Designing a minibinder for rice ORR41

The target is the two-component response regulator ORR41 from Oryza sativa subsp. japonica.

Target sequence: MARKMIRVLLVEDEEINRVVARAALKAAGGGDVVDEAENGEVAVQRVRDAAAPYDLVLMDKQMPVMDGHEATRRIRGMGVTTPIVAVSSDGLPADVDAFITAGADDFTSKPLSKEKLGVILAKFRLA

Starting binder sequence: SEEEREKRRRLREYKEMKRKLRKMERKGKQTDETREILKKFFVGNPGDEESTDEFDKYLKKIAGRDAFLKFLKKLLRDVDVLEAEVAAQ

Structure prediction before any mutation:
Amino acid sequence: MARKMIRVLLVEDEEINRVVARAALKAAGGGDVVDEAENGEVAVQRVRDAAAPYDLVLMDKQMPVMDGHEATRRIRGMGVTTPIVAVSSDGLPADVDAFITAGADDFTSKPLSKEKLGVILAKFRLA
Amino acid sequence: SEEEREKRRRLREYKEMKRKLRKMERKGKQTDETREILKKFFVGNPGDEESTDEFDKYLKKIAGRDAFLKFLKKLLRDVDVLEAEVAAQ
């Protein structure tokens, strides 16, 4: 009866990219609750401290302090099974493989868009 | 086909968006008109006051000419990439 709120963790170090991604996520229908993390270390902390599990993590590859591969490994090391979608500028096969090995469930390229996020949300049954 | 119609629709939207962004870039200054156009692109629900307030705060933060132009240039590059991806489908 009541629609479940979709809780997303957006992990991205540049504010302009977070603004664009949040807008695209809202347009795709998945932006009920969006928490932000500026690097992998904050992302791990957000997952650890979350009062309710996230439904989706959008994990940027390259960030200062802790990159997306290491953050993904740590989140999985906590036993968290939330869908993690790696986000990267280049999409090279070796980079995709490294993210999957770290525990990511999917990959998408920058820039994020309503259409790309719509596909992701449908894949994980969130829209 | 439905897929071809959707592709053409998306390409038209990107072309229109680029045209508007280029016009803003030539002006180099935020105006009420500029902010309303950008909100239409980025705020999905016009009645969503929280999203509108957050976007307005960001636009005020980048009100300086150089910061605003940097934002517009990034958007133009992003739209170019997205358009190229759709065209290649």
């Amino acid at each position: 009866m009541a629609r479940k709120m979709i809780r997303v963790l957006l992990v991205e170090d540049e504010e302009i990219n977070r603004v664009v991604a949040r807008a695209a996520l809202k347009a795709a229908g998945g932006g009920d609750v969006v928490d932000e993390a500026e690097n992998g270390e904050v992302a791990v902390q957000r997952v650890r401290d979350a009062a309710a599990p996230y439904d989706l993590v959008l994990m940027d590859k390259q960030m200062p302090v802790m990159d997306g591969h290491e953050a993904t490994r740590r989140i999985r090391g906590m036993g968290v099974t939330t869908p993690i979608v790696a986000v990267s500028s280049d999409g090279l096969p070796a980079d995709v493989d490294a993210f999957i090995t770290a525990g990511a469930d999917d990959f998408t390229s920058k820039p994020l868009s309503k259409e790309k996020l719509g596909v992701i949300l449908a894949k994980f049954r969130l829209a | 086909s439905e897929e071809e119609r959707e592709k053409r629709r998306r390409l038209r939207e990107y072309k229109e968006m680029k045209r508007k962004l280029r016009k803003m870039e030539r002006k180099g200054k935020q105006t009420d008109e500029t902010r309303e156009i950008l909100k239409k692109f980025f705020v999905g629900n016009p009645g969503d006051e929280e999203s509108t307030d957050e976007f307005d705060k960001y636009l005020k933060k980048i009100a300086g000419r150089d910061a605003f132009l940097k934002f517009l240039k990034k958007l133009l590059r992003d739209v170019d990439v997205l358009e190229a991806e759709v065209a290649a489908q």

All structures and binding effects described here are computed, and none has been measured.

1. Q: What does p.Lys74Arg + p.Asp78Trp do in binder helix 4, where Lys74 touches target Ile16 and hydrogen-bonds to Asn17, and Asp78 rests on target Pro111? A: Predicted affinity is about unchanged, so the starting design remains the running best. Arg74 keeps Ile16 and forms a salt bridge with target Glu14, while Trp78 covers target Asn17, Val20 and Pro111. Packing lost elsewhere, on target Val19 and Ala23, may offset these gains.

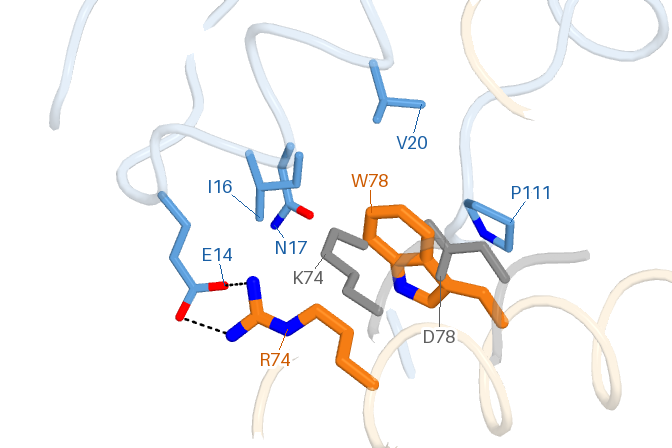
The mutations p.Lys74Arg + p.Asp78Trp, with old side chains gray, new ones orange, and target Glu14, Ile16, Asn17, Val20 and Pro111 blue. Dashes in these pictures mark polar contacts in a single prediction; the text goes by what most predictions agree on, which may be fewer bonds.

2. Q: How does p.Glu54Asp + p.Lys74Ile fare, given that Glu54 in binder helix 3 pairs with target Arg22 and Lys74 meets target Ile16 and Asn17? A: The candidate is disfavored by the calculation and dropped. Asp54 keeps its salt bridge, and Ile74 still touches Ile16 but cannot hydrogen-bond to Asn17 through its side chain. Losing a polar group there may contribute.

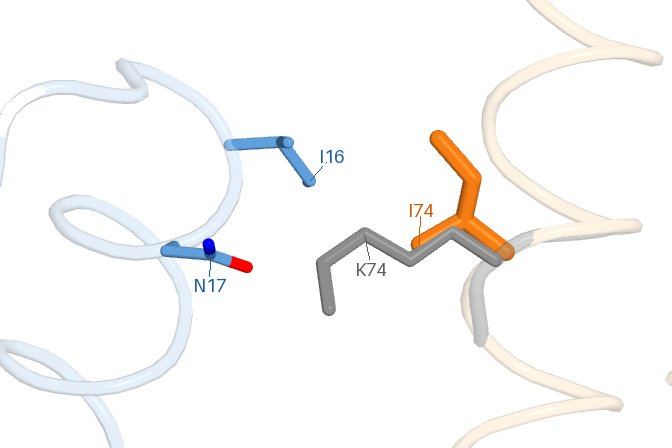
The mutation p.Lys74Ile beside target Ile16 and Asn17.

3. Q: Binder loop residue Asp48 pairs with target Lys26, and Asp78 touches target Pro111. What follows from p.Asp48Trp + p.Asp78Trp? A: Predicted affinity decreases sharply, and neither mutation is kept. Trp48 lies on target Val19, Val20 and Ala23, and Trp78 on target Ile16, Val20 and Pro111. The binder shifts, perhaps because both bulky rings crowd the same patch.

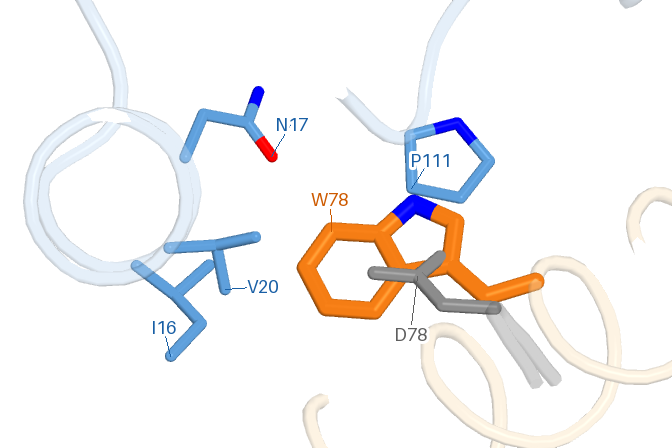
The mutation p.Asp78Trp near target Ile16, Asn17, Val20 and Pro111.

4. Q: What about p.Gly44Ala + p.Pro46Tyr at the end of binder helix 2, where neither residue steadily touches the target? A: This candidate is predicted to bind more tightly and becomes the running best. In a shifted pose, Tyr46 nestles against target Val20, Pro111, Leu112 and Ser113. Ala44 only grazes target Lys114, but binder Val43, Asn45 and Gly47 gain backbone hydrogen bonds to that residue. The ring probably fills a hydrophobic site, while replacing glycine and proline may reshape the backbone; their effects cannot be separated.

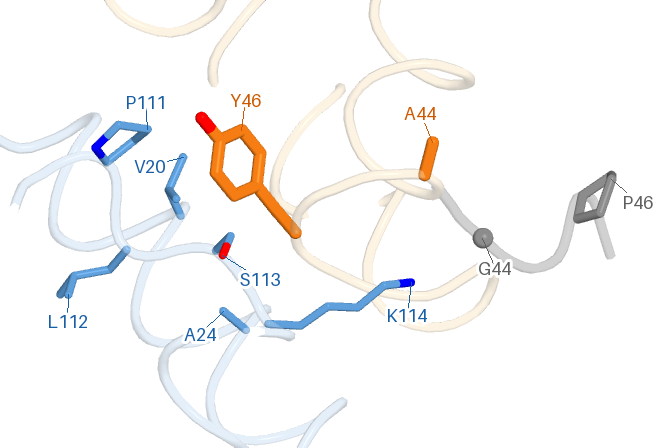
The mutations p.Gly44Ala + p.Pro46Tyr, with the old binder laid onto the new pose, near target Val20, Ala24 and Pro111 through Lys114.

5. Q: Arg10 in binder helix 1 forms a salt bridge with target Glu115, and Asp78 touches target Pro111. What does p.Arg10Asn + p.Asp78Phe do? A: It is computed to be strongly unfavorable and is discarded. Asn10 has no steady partner, Phe78 reaches only Pro111, and binder Lys74 leaves target Ile16 and Asn17 for Glu14. Both the lost Glu115 pairing and the displaced lysine may matter.

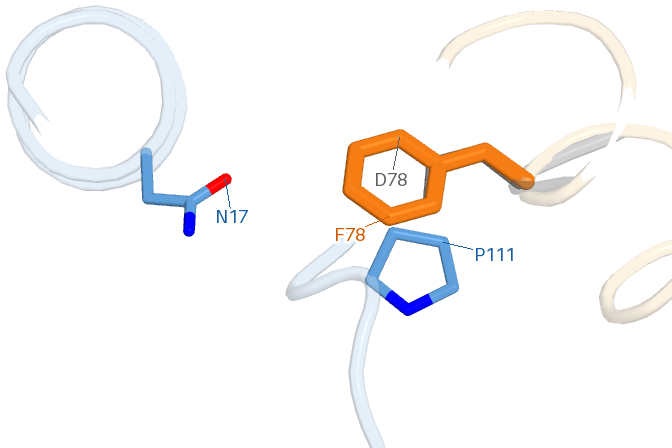
The mutation p.Asp78Phe beside target Asn17 and Pro111.

6. Q: What happens with p.Arg10Asp + p.Glu85Asp, when Arg10 pairs with target Glu115 and Glu85, in binder helix 4, bonds to target Ser109 and Lys116? A: Predicted affinity decreases, and the running best stands. Asp10 loses Glu115, whose negative charge it now shares. Asp85 keeps the Lys116 salt bridge but seems too short to hydrogen-bond to Ser109. Either loss could be responsible.

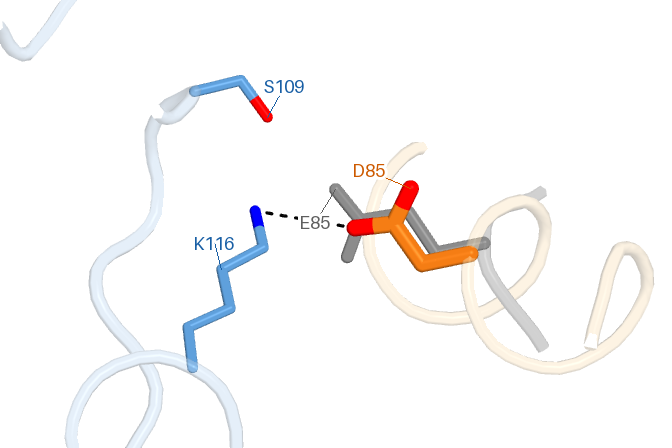
The mutation p.Glu85Asp with target Ser109 and Lys116.

7. Q: Binder Asp78 and Leu82, a helical turn apart, both touch target Pro111. How does p.Asp78Tyr + p.Leu82Trp fare? A: The pair is predicted to be very harmful and is dropped. Both rings meet Pro111, and Tyr78 adds target Lys110. However, binder Phe71 and Lys74 lose target Ile16, and the bond to target Asn17 disappears, suggesting that the combined bulk unseats part of helix 4.

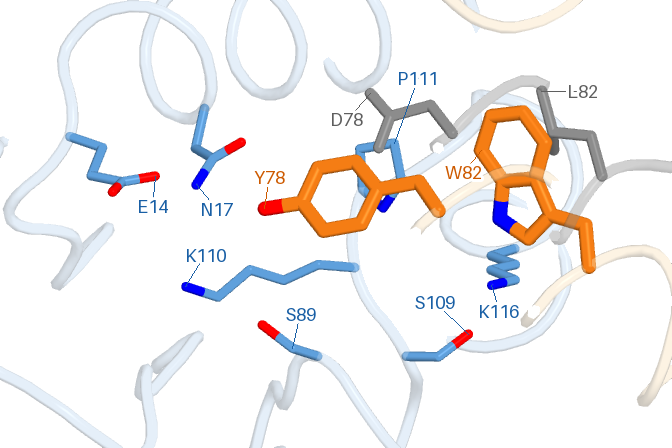
The mutations p.Asp78Tyr + p.Leu82Trp among target residues including Asn17, Lys110, Pro111 and Lys116.

8. Q: What does p.Phe55Leu + p.Phe71Tyr do, when Phe55 in binder helix 3 skims target Ile16 and Val19, and Phe71 in helix 4 rests on Ile16? A: Predicted affinity increases, and both mutations join the running best. The new residues make much the same contacts as the old, while binder Phe42 gains target Val19 and Val20. The smaller leucine may let that ring settle, though neither mutation is tested alone.

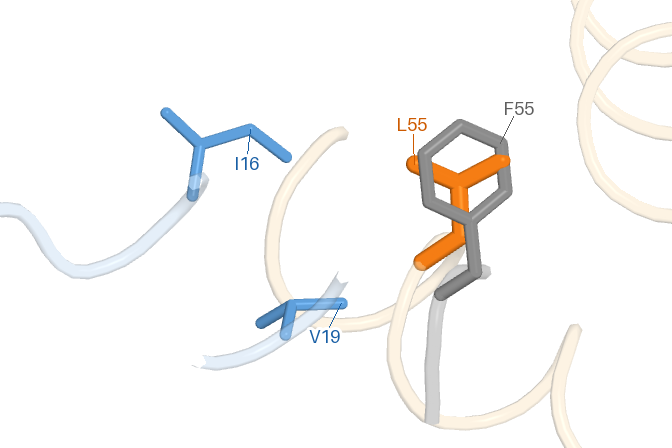
The mutation p.Phe55Leu near target Ile16 and Val19.

9. Q: In binder helix 4, Asp66 has no steady target partner and Val81 touches target Pro111. Does p.Asp66Glu + p.Val81Thr matter? A: It is predicted to be harmless but brings no clear gain and is not kept. Glu66 remains unengaged, and Thr81 preserves the Pro111 contact, probably because threonine resembles valine in shape.

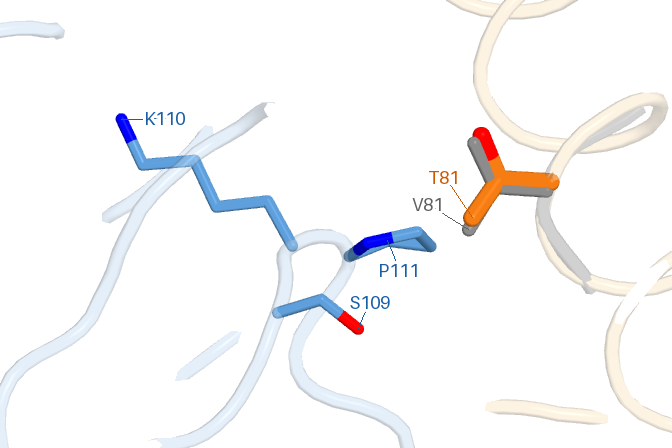
The mutation p.Val81Thr beside target Ser109, Lys110 and Pro111.

10. Q: What comes of p.Asn45Asp + p.Tyr46Phe, where Asn45 bonds backbone to backbone with target Lys114 and Tyr46 contacts target Val20 and Pro111 through Ser113? A: Predicted affinity hardly moves, leaving the running best in place. Asp45 and Phe46 retain those contacts, which suggests that the main chain at 45 and the ring at 46 matter more than the amide or hydroxyl.

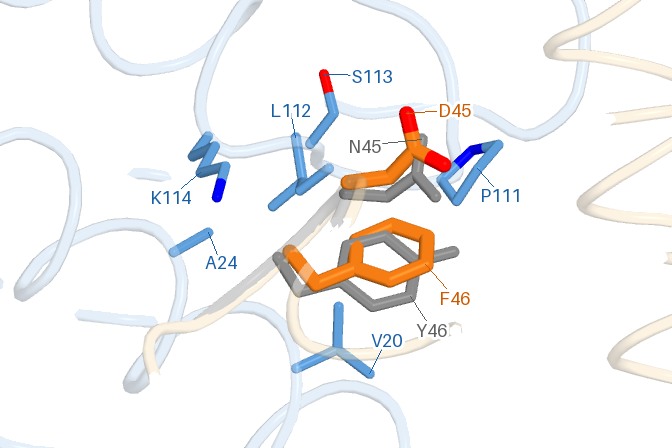
The mutations p.Asn45Asp + p.Tyr46Phe with target Val20, Ala24 and Pro111 through Lys114.

11. Q: How about p.Tyr46Phe + p.Asp78Trp, with Tyr46 lying between target Val20 and the Pro111 loop, and Asp78 touching Pro111? A: The pair is slightly favored by the calculation and is carried forward. Phe46 keeps the tyrosine's contacts, Trp78 spans Val20 and Pro111, and binder Lys74 trades target Asn17 for a salt bridge with Glu14. Broader hydrophobic coverage may explain the small gain.

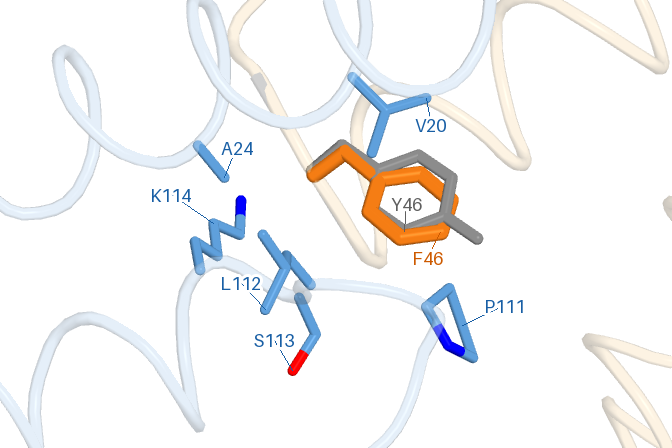
The mutation p.Tyr46Phe near target Val20, Ala24 and Pro111 through Lys114.

12. Q: Binder Asn45 bonds to the backbone of target Lys114, and Glu50 in helix 3 pairs with target Lys26. What does p.Asn45Tyr + p.Glu50Ser do? A: The candidate is predicted to bind more weakly and is set aside. Tyr45 preserves the backbone bond, whereas Ser50 offers Lys26 only a neutral hydrogen bond. The missing charge is the likelier cause.

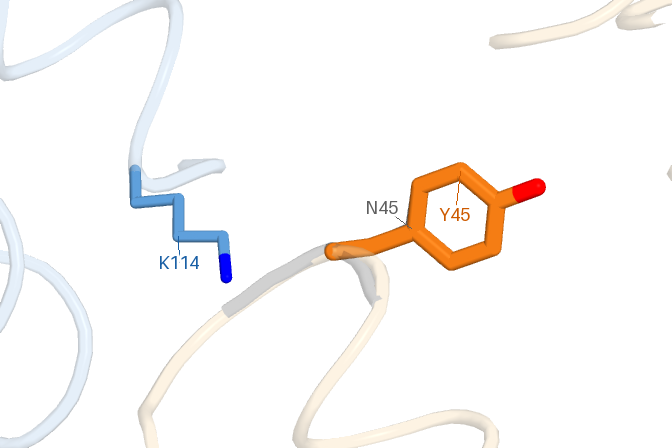
The mutation p.Asn45Tyr beside target Lys114.

13. Q: What follows from p.Ala44Tyr + p.Glu50Tyr, when Ala44 brushes target Lys114 and Glu50 pairs with target Lys26? A: This is computed to be unfavorable, so the running best stays. Tyr44 still only brushes Lys114, and Tyr50 finds no steady partner. Despite contacts gained elsewhere, losing the Lys26 salt bridge again seems costly.

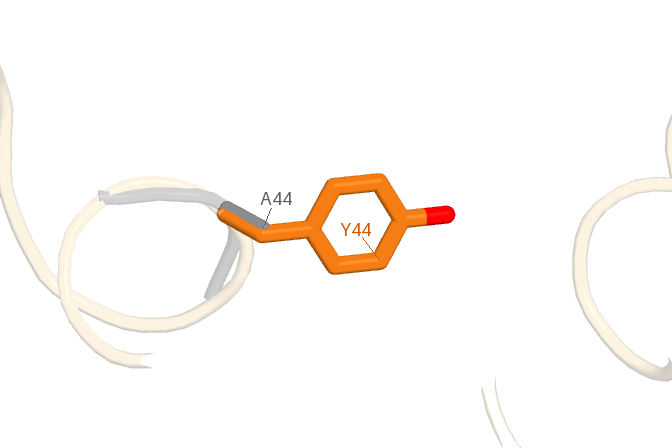
The mutation p.Ala44Tyr, with no target residue near enough to be drawn.

14. Q: Asp53 in binder helix 3 has no steady target contact, while Trp78 covers target Val20 and Pro111. How does p.Asp53Lys + p.Trp78Asp fare? A: Predicted affinity is about the same, and the pair is not adopted. Lys53 stays unengaged, Asp78 keeps only Pro111, and binder Lys74 returns from target Glu14 to Asn17. Tryptophan's advantage over aspartate therefore appears small at most.

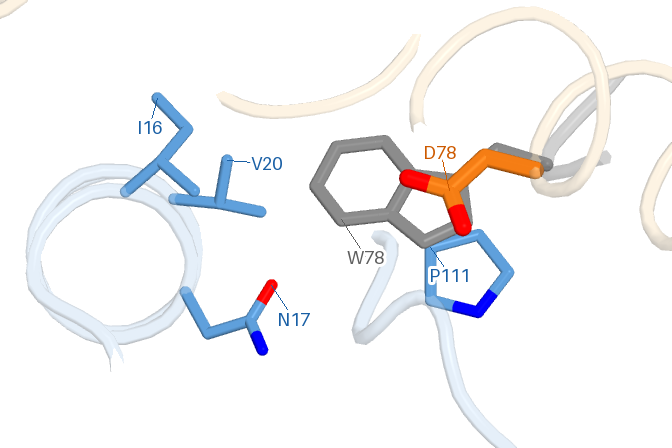
The mutation p.Trp78Asp near target Ile16, Asn17, Val20 and Pro111.

15. Q: What does p.Trp78Val + p.Glu85Tyr do, given that Trp78 lies on target Val20 and Pro111 and Glu85 bonds to target Ser109 and Lys116? A: It is strongly disfavored by the calculation and discarded. No reliable binding arrangement emerges, so new contacts cannot be assigned. Shrinking one side chain and removing the other's charge may leave helix 4 poorly anchored.

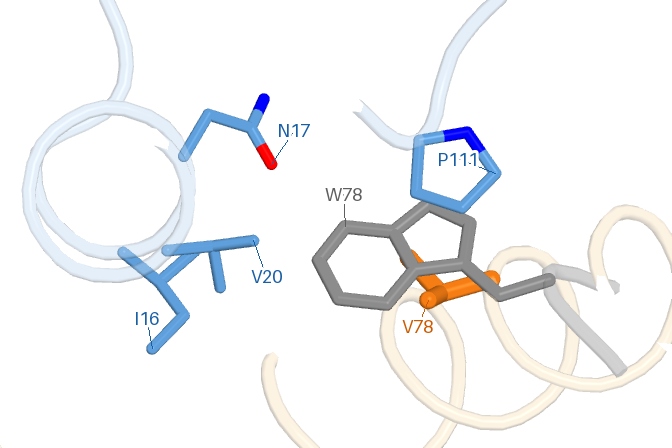
The mutation p.Trp78Val with target Ile16, Asn17, Val20 and Pro111.

16. Q: Binder Leu55 skims target Ile16 and Val19, and Tyr71 rests on Ile16. What happens with p.Leu55Tyr + p.Tyr71Leu? A: The exchange is computed to be roughly neutral and is not kept. Tyr55 settles against target Val19 and Ala23, while Leu71 only grazes Ile16, and the backbone bonds to target Lys114 rearrange. Gains and losses plausibly cancel, so a ring at 55 need not be a liability.

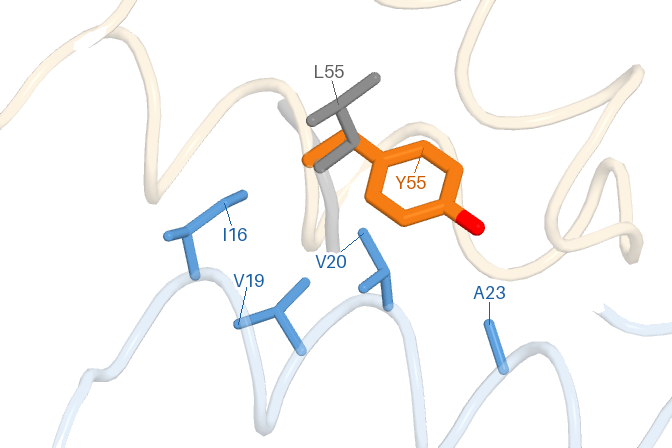
The mutation p.Leu55Tyr beside target Ile16, Val19, Val20 and Ala23.

17. Q: How does p.Tyr58Lys + p.Trp78Ile fare, when Tyr58 in binder helix 3 lies against target Glu15 and Ile16, and Trp78 against target Val20 and Pro111? A: Predicted affinity decreases greatly, and the candidate is dropped. Its placement is too uncertain for contacts to explain why. Removing both aromatic surfaces together may cost too much packing.

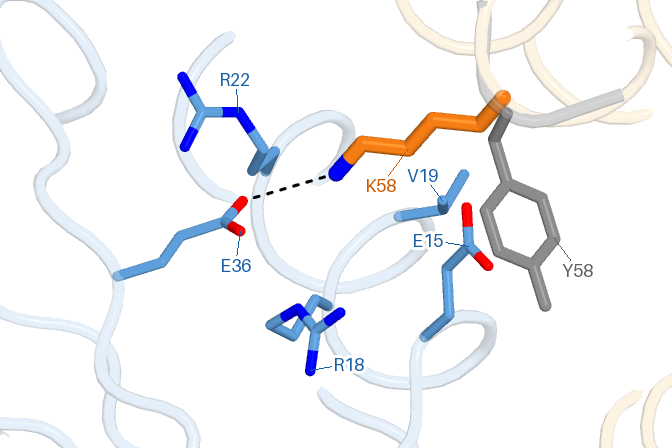
The mutation p.Tyr58Lys, with the old binder laid onto the new pose, near target residues including Glu15, Val19 and Arg22.

The overall best is candidate 11, which is predicted to bind far more tightly than the start and has a confidently modelled interface. It carries p.Gly44Ala + p.Pro46Phe + p.Phe55Leu + p.Phe71Tyr + p.Asp78Trp.

Final binder sequence: SEEEREKRRRLREYKEMKRKLRKMERKGKQTDETREILKKFFVANFGDEESTDELDKYLKKIAGRDAFLKYLKKLLRWVDVLEAEVAAQ

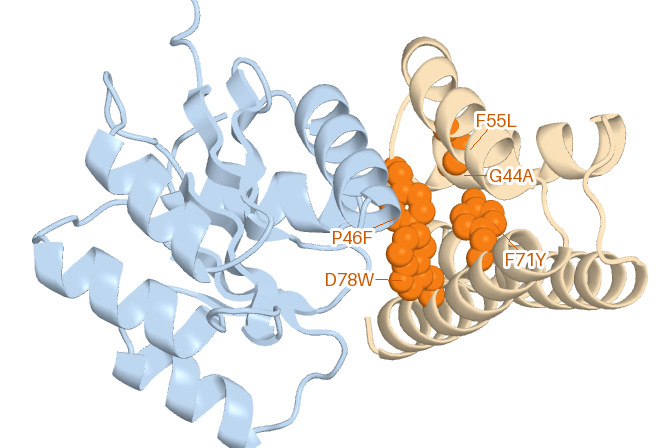
The final complex, with the target pale blue, the binder pale orange and side chains that differ from the start as orange spheres.

The predictions favor a binder that covers the target's hydrophobic patch of Ile16, Val20, Ala23 and Pro111. Phenylalanine or tyrosine suits binder position 46, with the neighboring backbone at 43, 45 and 47 hydrogen-bonding to target Lys114. Binder Phe42, Tyr58 and Tyr71 supply further aromatic packing, the last favored together with Leu55. Against target Pro111, tryptophan or aspartate serves at binder position 78, valine or threonine at 81, and leucine at 82.

Around this patch, the predictions favor complementary charges: binder Arg10 with target Glu115, Glu50 with target Lys26, Glu54 with target Arg22, Lys61 with target Glu15, Lys74 with target Glu14, and Glu85 with target Lys116. They disfavor candidates that give up the original charge at 10, 50, 74 or 85, combine a ring at 78 with tryptophan at 48 or 82, or remove the rings at 58 and 78 together. Because the mutations come in pairs, each single-position preference remains an inference.